# Reshaping a minibinder's contacts with a Bacteroidota histidine kinase

The starting design is a 63-residue minibinder that lays two helices against a histidine kinase from Bacteroidota, or possibly just one domain of that protein. Nothing here rests on binding measurements: all structures and effects are predictions.

Target sequence: MMREGLNSVPEGFKILLAEDNPINQRIAVLSLKRLGASCDIAGNGNEALIKYIENRYNLIFMDMQMPVLDGVGAAIEIREFEKNNRIEKPVWIVAVTANSFSNDREECFEAGMNDFINKPFSEFDLKRVIEKCLHSNS

Starting binder: SEAERQRIRNKKEMFERVLRRSKRDFKALKESGKLTEDLRRFYEKLIARAEAGIKKREEMLAQ

In silico complex, binder last:
Amino acid sequence: MMREGLNSVPEGFKILLAEDNPINQRIAVLSLKRLGASCDIAGNGNEALIKYIENRYNLIFMDMQMPVLDGVGAAIEIREFEKNNRIEKPVWIVAVTANSFSNDREECFEAGMNDFINKPFSEFDLKRVIEKCLHSNS
Amino acid sequence: SEAERQRIRNKKEMFERVLRRSKRDFKALKESGKLTEDLRRFYEKLIARAEAGIKKREEMLAQ
Repeated sequence: MMREGLNSVPEGFKILLAEDNPINQRIAVLSLKRLGASCDIAGNGNEALIKYIENRYNLIFMDMQMPVLDGVGAAIEIREFEKNNRIEKPVWIVAVTANSFSNDREECFEAGMNDFINKPFSEFDLKRVIEKCLHSNS
Repeated sequence: SEAERQRIRNKKEMFERVLRRSKRDFKALKESGKLTEDLRRFYEKLIARAEAGIKKREEMLAQ
């Protein structure tokens, strides 16, 4: 569904999906594939941090309600790492939440996230945030 | 350069925090009886990966 404003995800655009539920992982992977994108998967916040350190990602979809290290905690650690290492192009972090209350939105942005989407999300939701990330990198 | 070495140290520190948290949580799951076989495999892999990440950075810093 990249036809209505985004023709295709650029080659080399790397996405990390931090999600602990295998069914939600599979749904997201299939939805991204229909948009011409692929992703790496992290099963919790700690794995997301390791993969972030080992790879360069353009965008992270960060589930807010992961066990252990939640999405807020992972985002804070990523932003502190980027500040301490003077990273010129911080990774775009999109919160994925089942809850759309304004408190969750404020918490996401205070942690340094760039946007959020609600579960259940559509291909349109994914396309919207990917397009915003692409425009912010220019 | 010193900036590159500091970046390596910062990465190592993140692996160390991940390792510490992951070991703590793995132990808690074992003690509470909530450790499924899938979770056991996940945590063992995560811990091993964090340990390898630390070791790699130690080797890079020793050069």

On binder helix 1, R7 and N10 reach target N85, while K11, M14, F15 and V18 cover a largely hydrophobic patch around target L49, I50, I53 and F81. Binder R17 and R21 form salt bridges with target E77, and D25 rests on target V68. Helix 2 adds F42, L46 and R49, along the target from G43 to E54.

Each trial makes one or two swaps in the template, meaning the best design so far, and is compared with it.

## The rim and the hydrophobic patch

Trial 1 is Y43L, which is predicted to weaken binding sharply. Binder Y43 only grazes target N44 and V68, yet with leucine there the complex has no reliable pose. Such light contacts don't explain the loss, though the ring may help support the binder's own helices.

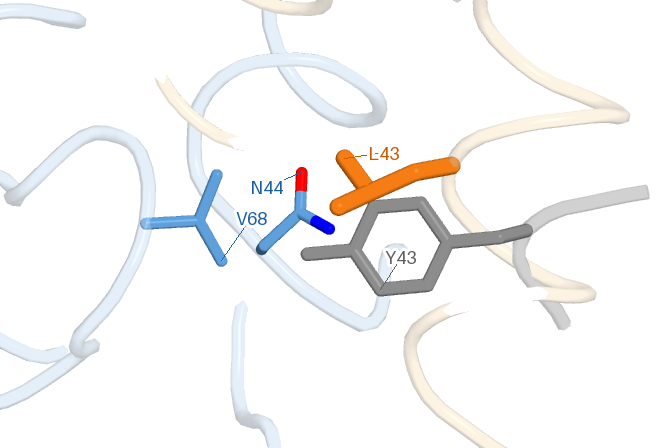
Y43L beside target N44 and V68, with the old side chain in gray, the new one in orange and target residues in blue. Here and below, any dashes link polar atoms that lie close in one sampled model; the text counts only contacts that most of the models share.

In trial 2, the V18Y variant is expected to hold the target far more weakly than the template does. Binder V18 nestles against target N46, L49 and I50, whereas the tyrosine version finds no convincing placement. A likely reading is that the spot has too little room for an aromatic ring.

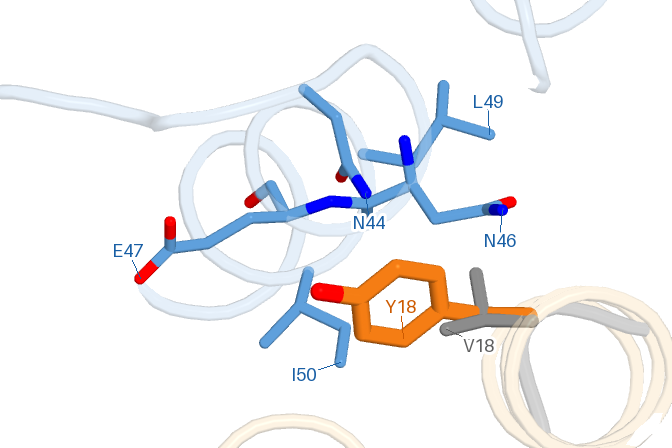
V18Y overlaid on the earlier pose, with target N46, L49 and I50.

For predicted binding, K34E in trial 3 is neither a gain nor a loss. This binder loop position makes no lasting target contact as lysine or glutamate, which probably explains why reversing its charge matters so little. The template keeps K34.

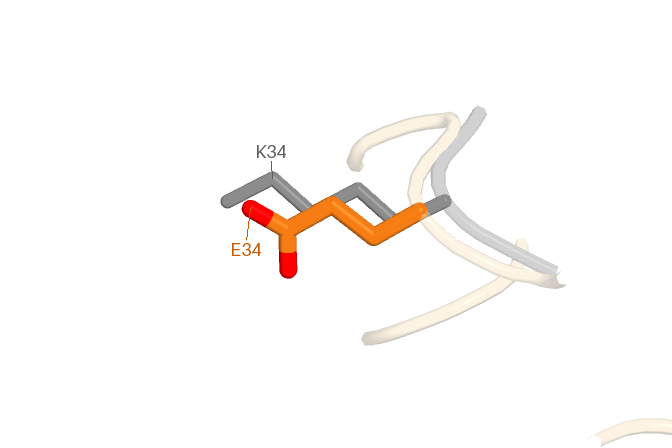
K34E, with no target residue near enough to draw.

Trial 4 combines V18I with R49M and is predicted to weaken binding greatly, leaving no dependable pose. Isoleucine adds a carbon where valine meets target N46, L49 and I50. Methionine removes the charge of binder R49, which lies on target I50 and K51 and pairs with target E54, despite sitting near K51's positive charge. Crowding, the lost salt bridge or both could be responsible.

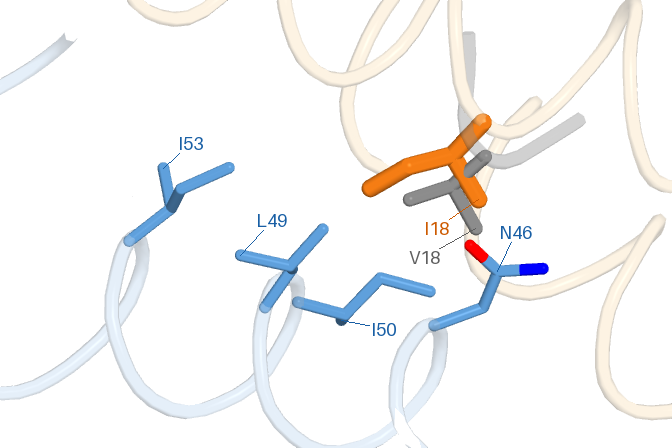
V18I among target N46, L49, I50 and I53.

## Around target E77, V68 and N46

In trial 5, the variant with R21W and Y43A has a much weaker predicted hold on the target, and its placement is uncertain. Binder R21 hydrogen bonds to target N46 and forms a salt bridge with target E77, a dual role that tryptophan cannot fill. Alanine also removes the Y43 ring near target N44 and V68, so neither swap can be blamed alone.

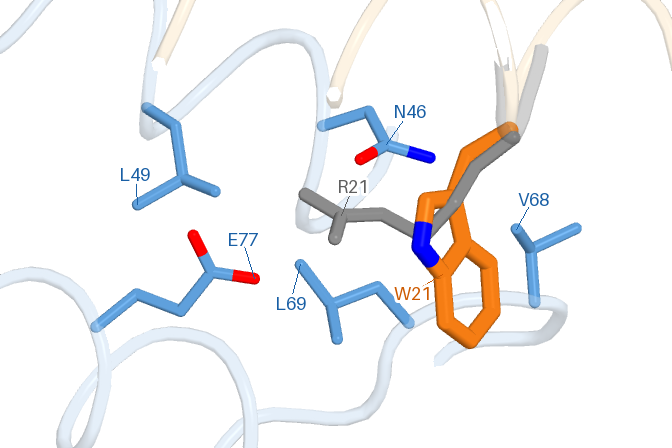
R21W overlaid on the earlier pose, near target N46, L69 and E77.

In terms of modelled binding, D25E in trial 6 is a large improvement over the template. Both aspartate and glutamate rest on target V68, so the contacts don't account for the size of the gain. The extra methylene might let the side chain lie against the valine while its charge stays in water. This variant becomes the template.

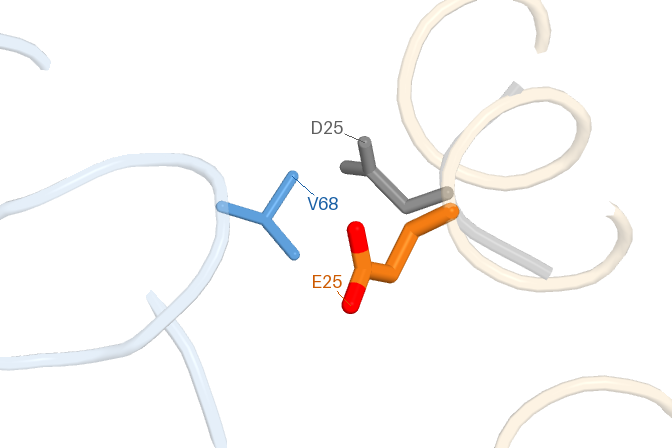
D25E next to target V68.

Trial 7, R17Y, is predicted to weaken binding severely. Binder R17 forms a salt bridge with target E77, and with tyrosine in its place no trustworthy pose emerges. Tyrosine can donate a hydrogen bond but has no positive charge, which suggests that the charge pairing matters here.

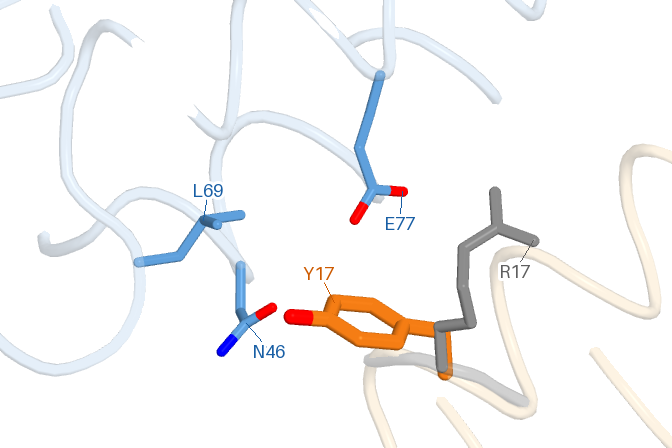
R17Y overlaid on the earlier pose, with target N46, L69 and E77.

In trial 8, the S22T variant is expected to bind about as strongly as the template. Serine and threonine both just brush target N46, and although binder L46 loses its contact with that asparagine, there is no apparent cost. The template keeps S22.

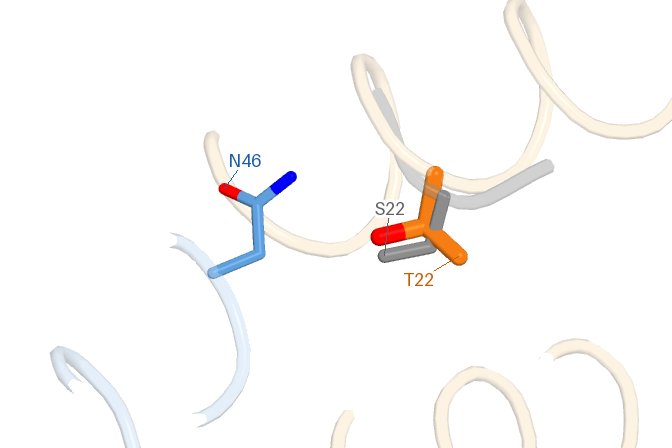
S22T beside target N46.

For computed binding, R21W on its own in trial 9 is a long step backward. In this template, binder R21 lies against target N46 and L69, hydrogen bonds to N46 and pairs with target E77. The tryptophan variant has no well-defined pose, so this swap is damaging even with Y43 intact. Arginine's reach and charged, hydrogen-bonding tip seem to suit this partly polar site.

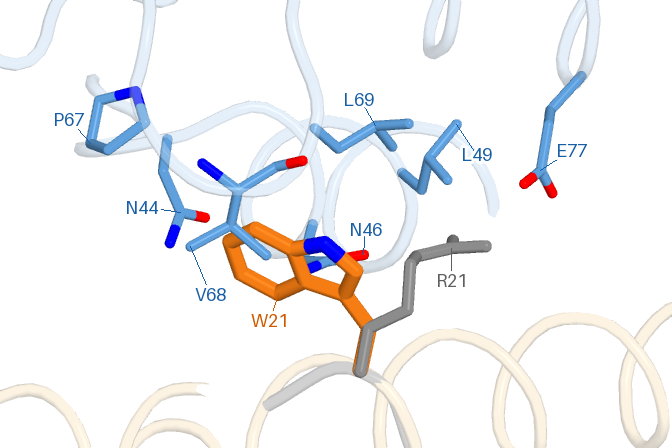
R21W overlaid on the earlier pose, among target N46, V68, L69 and E77.

## Helix 2 at target E47, and the neighboring face of helix 1

Trial 10 pairs V18L with F42M and is predicted to weaken binding drastically, with no credible pose. Leucine changes the size and branching of the binder residue facing target N46, L49 and I50. Methionine takes away the ring that covers target G43, N44 and E47. Both swaps keep hydrophobic character, so shape may be the issue, but their effects can't be separated.

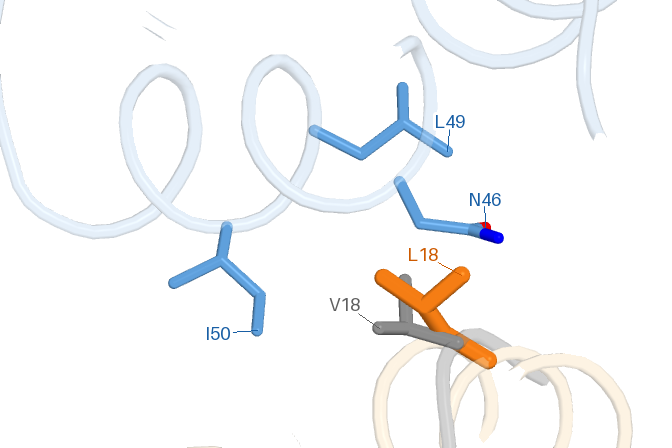
V18L overlaid on the earlier pose, against target N46, L49 and I50.

In trial 11, the variant with S22T and F42Y is predicted to grip the target more strongly than the template does. Binder Y42 gives up phenylalanine's contacts with target G43 and N44, but stays against target E47 and now hydrogen bonds to it. Binder T22 still only skims target N46, while binder L46 trades that residue for target I50. Since S22T alone makes little difference, the tyrosine hydroxyl is the likelier source of the gain. Both swaps enter the template.

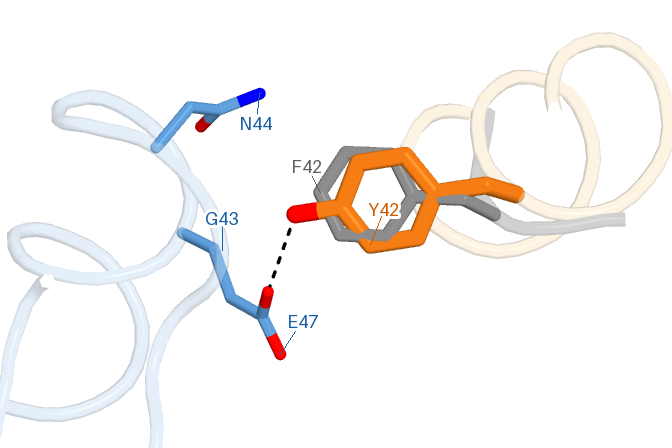
F42Y with target G43, N44 and E47.

In terms of expected binding, Y42S in trial 12 is a step backward. Tyrosine both leans on target E47 and hydrogen bonds to it, while serine keeps no stable target contact. A hydroxyl apparently helps only if the side chain is long enough to deliver it.

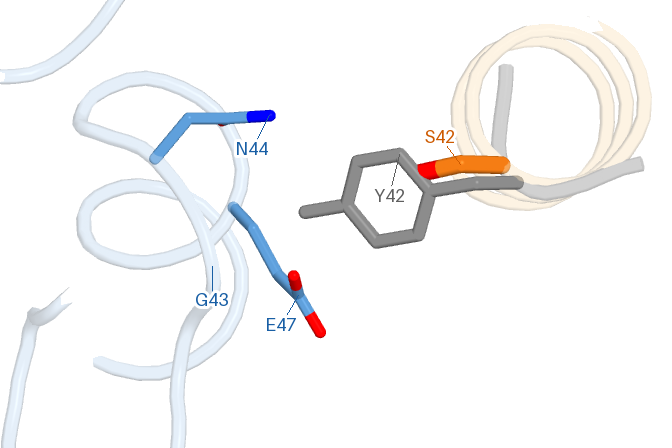
Y42S near target G43, N44 and E47.

Trial 13, V18K, is predicted to weaken binding heavily. Valine's fit against target N46, L49 and I50 gives way to a complex with no settled pose. Lysine brings both length and charge to a mostly nonpolar spot. Every replacement tried here is larger than valine, consistent with a tight space, although only tyrosine and lysine are tested alone.

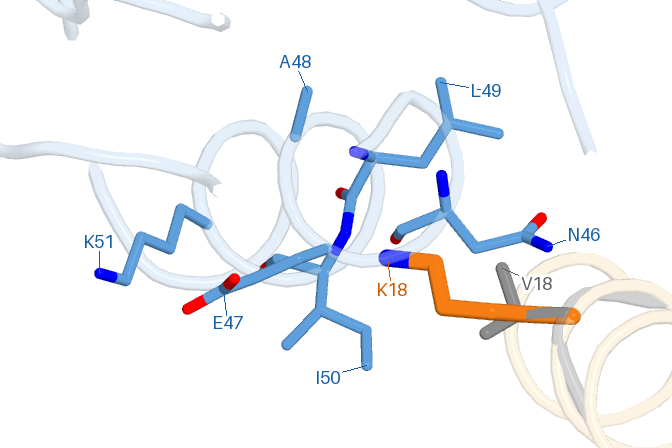
V18K overlaid on the earlier pose, with target N46, L49 and I50.

In trial 14, the variant with N10V and R21E has a far weaker modelled hold on the target and cannot be placed reliably. Binder N10 touches target F81 and N85, and valine's side chain cannot reproduce its hydrogen bond to N85. Glutamate replaces the arginine serving target N46, L69 and E77, putting a negative charge near E77. Repulsion is plausible, but the valine may contribute too.

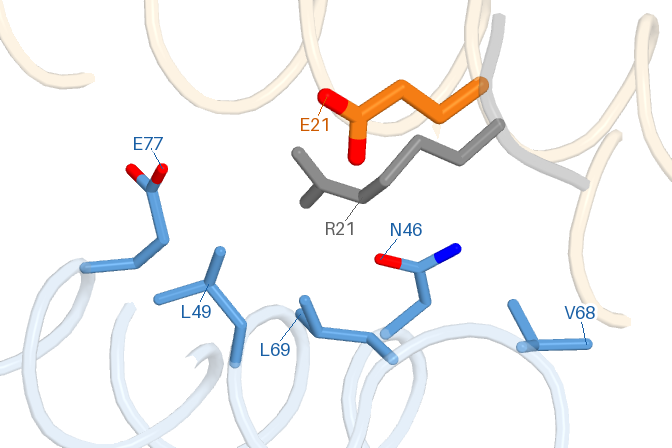
R21E near target N46, L69 and E77.

For predicted binding, L46N in trial 15 is a major step backward. Binder L46 sits against target E47 and I50, which asparagine hardly reaches. Two hydrogen bonds appear elsewhere, a backbone one linking binder V18 with target N46 and another linking binder Y42 with target N44. They apparently don't make up for the lost nonpolar packing.

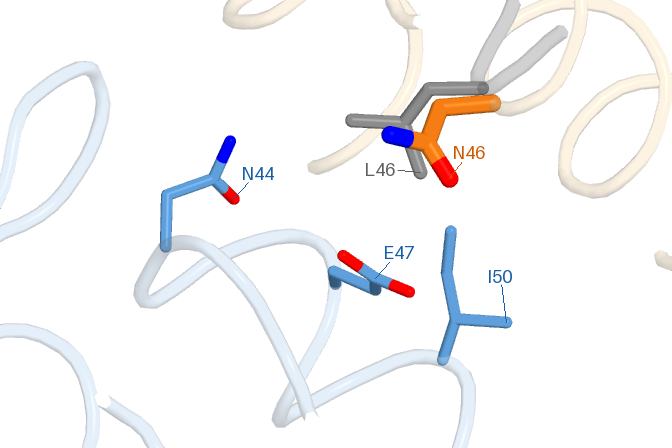
L46N facing target N44, E47 and I50.

## Helix 1 at target F81 and N85

Trial 16, R7L, is predicted to strengthen binding. In the template, binder R7 merely rests on target N85, without the backbone hydrogen bond it makes in the starting design. Leucine keeps that contact and adds one with target F81, and its nonpolar side chain is probably a good match for the aromatic ring. L7 joins the template.

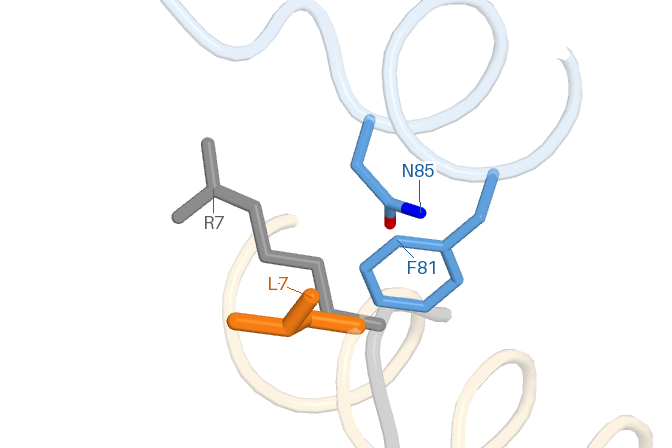
R7L beside target F81 and N85.

In trial 17, the variant with N10T and M14W is expected to bind much more weakly than the template. Binder T10 retains the contacts with target F81 and N85, including the hydrogen bond. Binder W14 keeps methionine's contacts with target L49, I53 and F81 and adds E77, while binder F15 gains target E54. These contacts don't explain the drop. The bulky indole may fit awkwardly, but neither swap is tested alone.

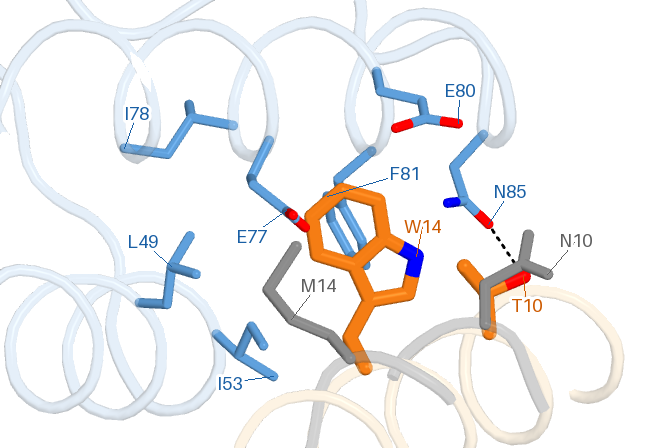
N10T and M14W near target L49, I53, E77, F81 and N85.

## What this target wants from a binder

The best design overall is the trial 16 variant, carrying R7L, S22T, D25E and F42Y. It has a confidently modelled interface and is predicted to bind far better than the starting design.

Final binder: SEAERQLIRNKKEMFERVLRRTKREFKALKESGKLTEDLRRYYEKLIARAEAGIKKREEMLAQ

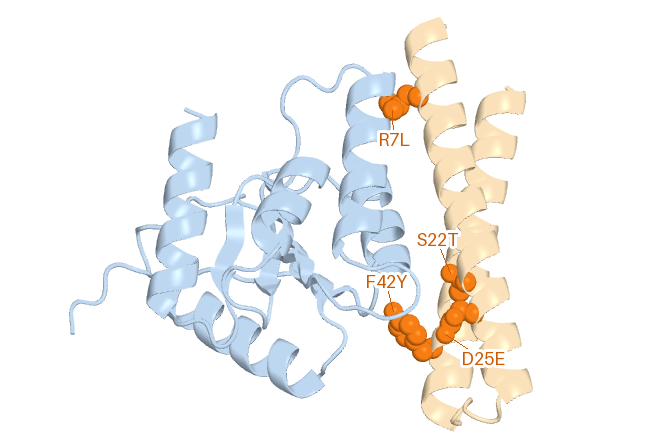
The final complex, with the target in pale blue, the binder in pale orange and side chains that differ from the start as orange spheres.

The predictions favor closely fitted nonpolar side chains over target L49, I50, I53 and F81: a small valine at binder position 18 and leucines at 7 and 46. Binder K11, M14 and F15 also cover this patch, though none is varied alone.

Around it, they favor side chains that reach specific polar partners: arginines at binder positions 17 and 21 for target E77, with R21 also serving target N46, and tyrosine at 42 for target E47. Near target V68, they prefer glutamate to aspartate at binder position 25 and tyrosine to leucine at 43. Binder N10 and R49 link to target N85 and E54, but their individual worth is untested. Positions 22 and 34 tolerate the swaps tried.

The predictions argue against bulk or charge at binder position 18, aromatic replacements for R17 or R21, a short side chain at 42 and a polar one at 46. Extra contacts alone are a poor guide, since variants can gain them and still lose predicted binding.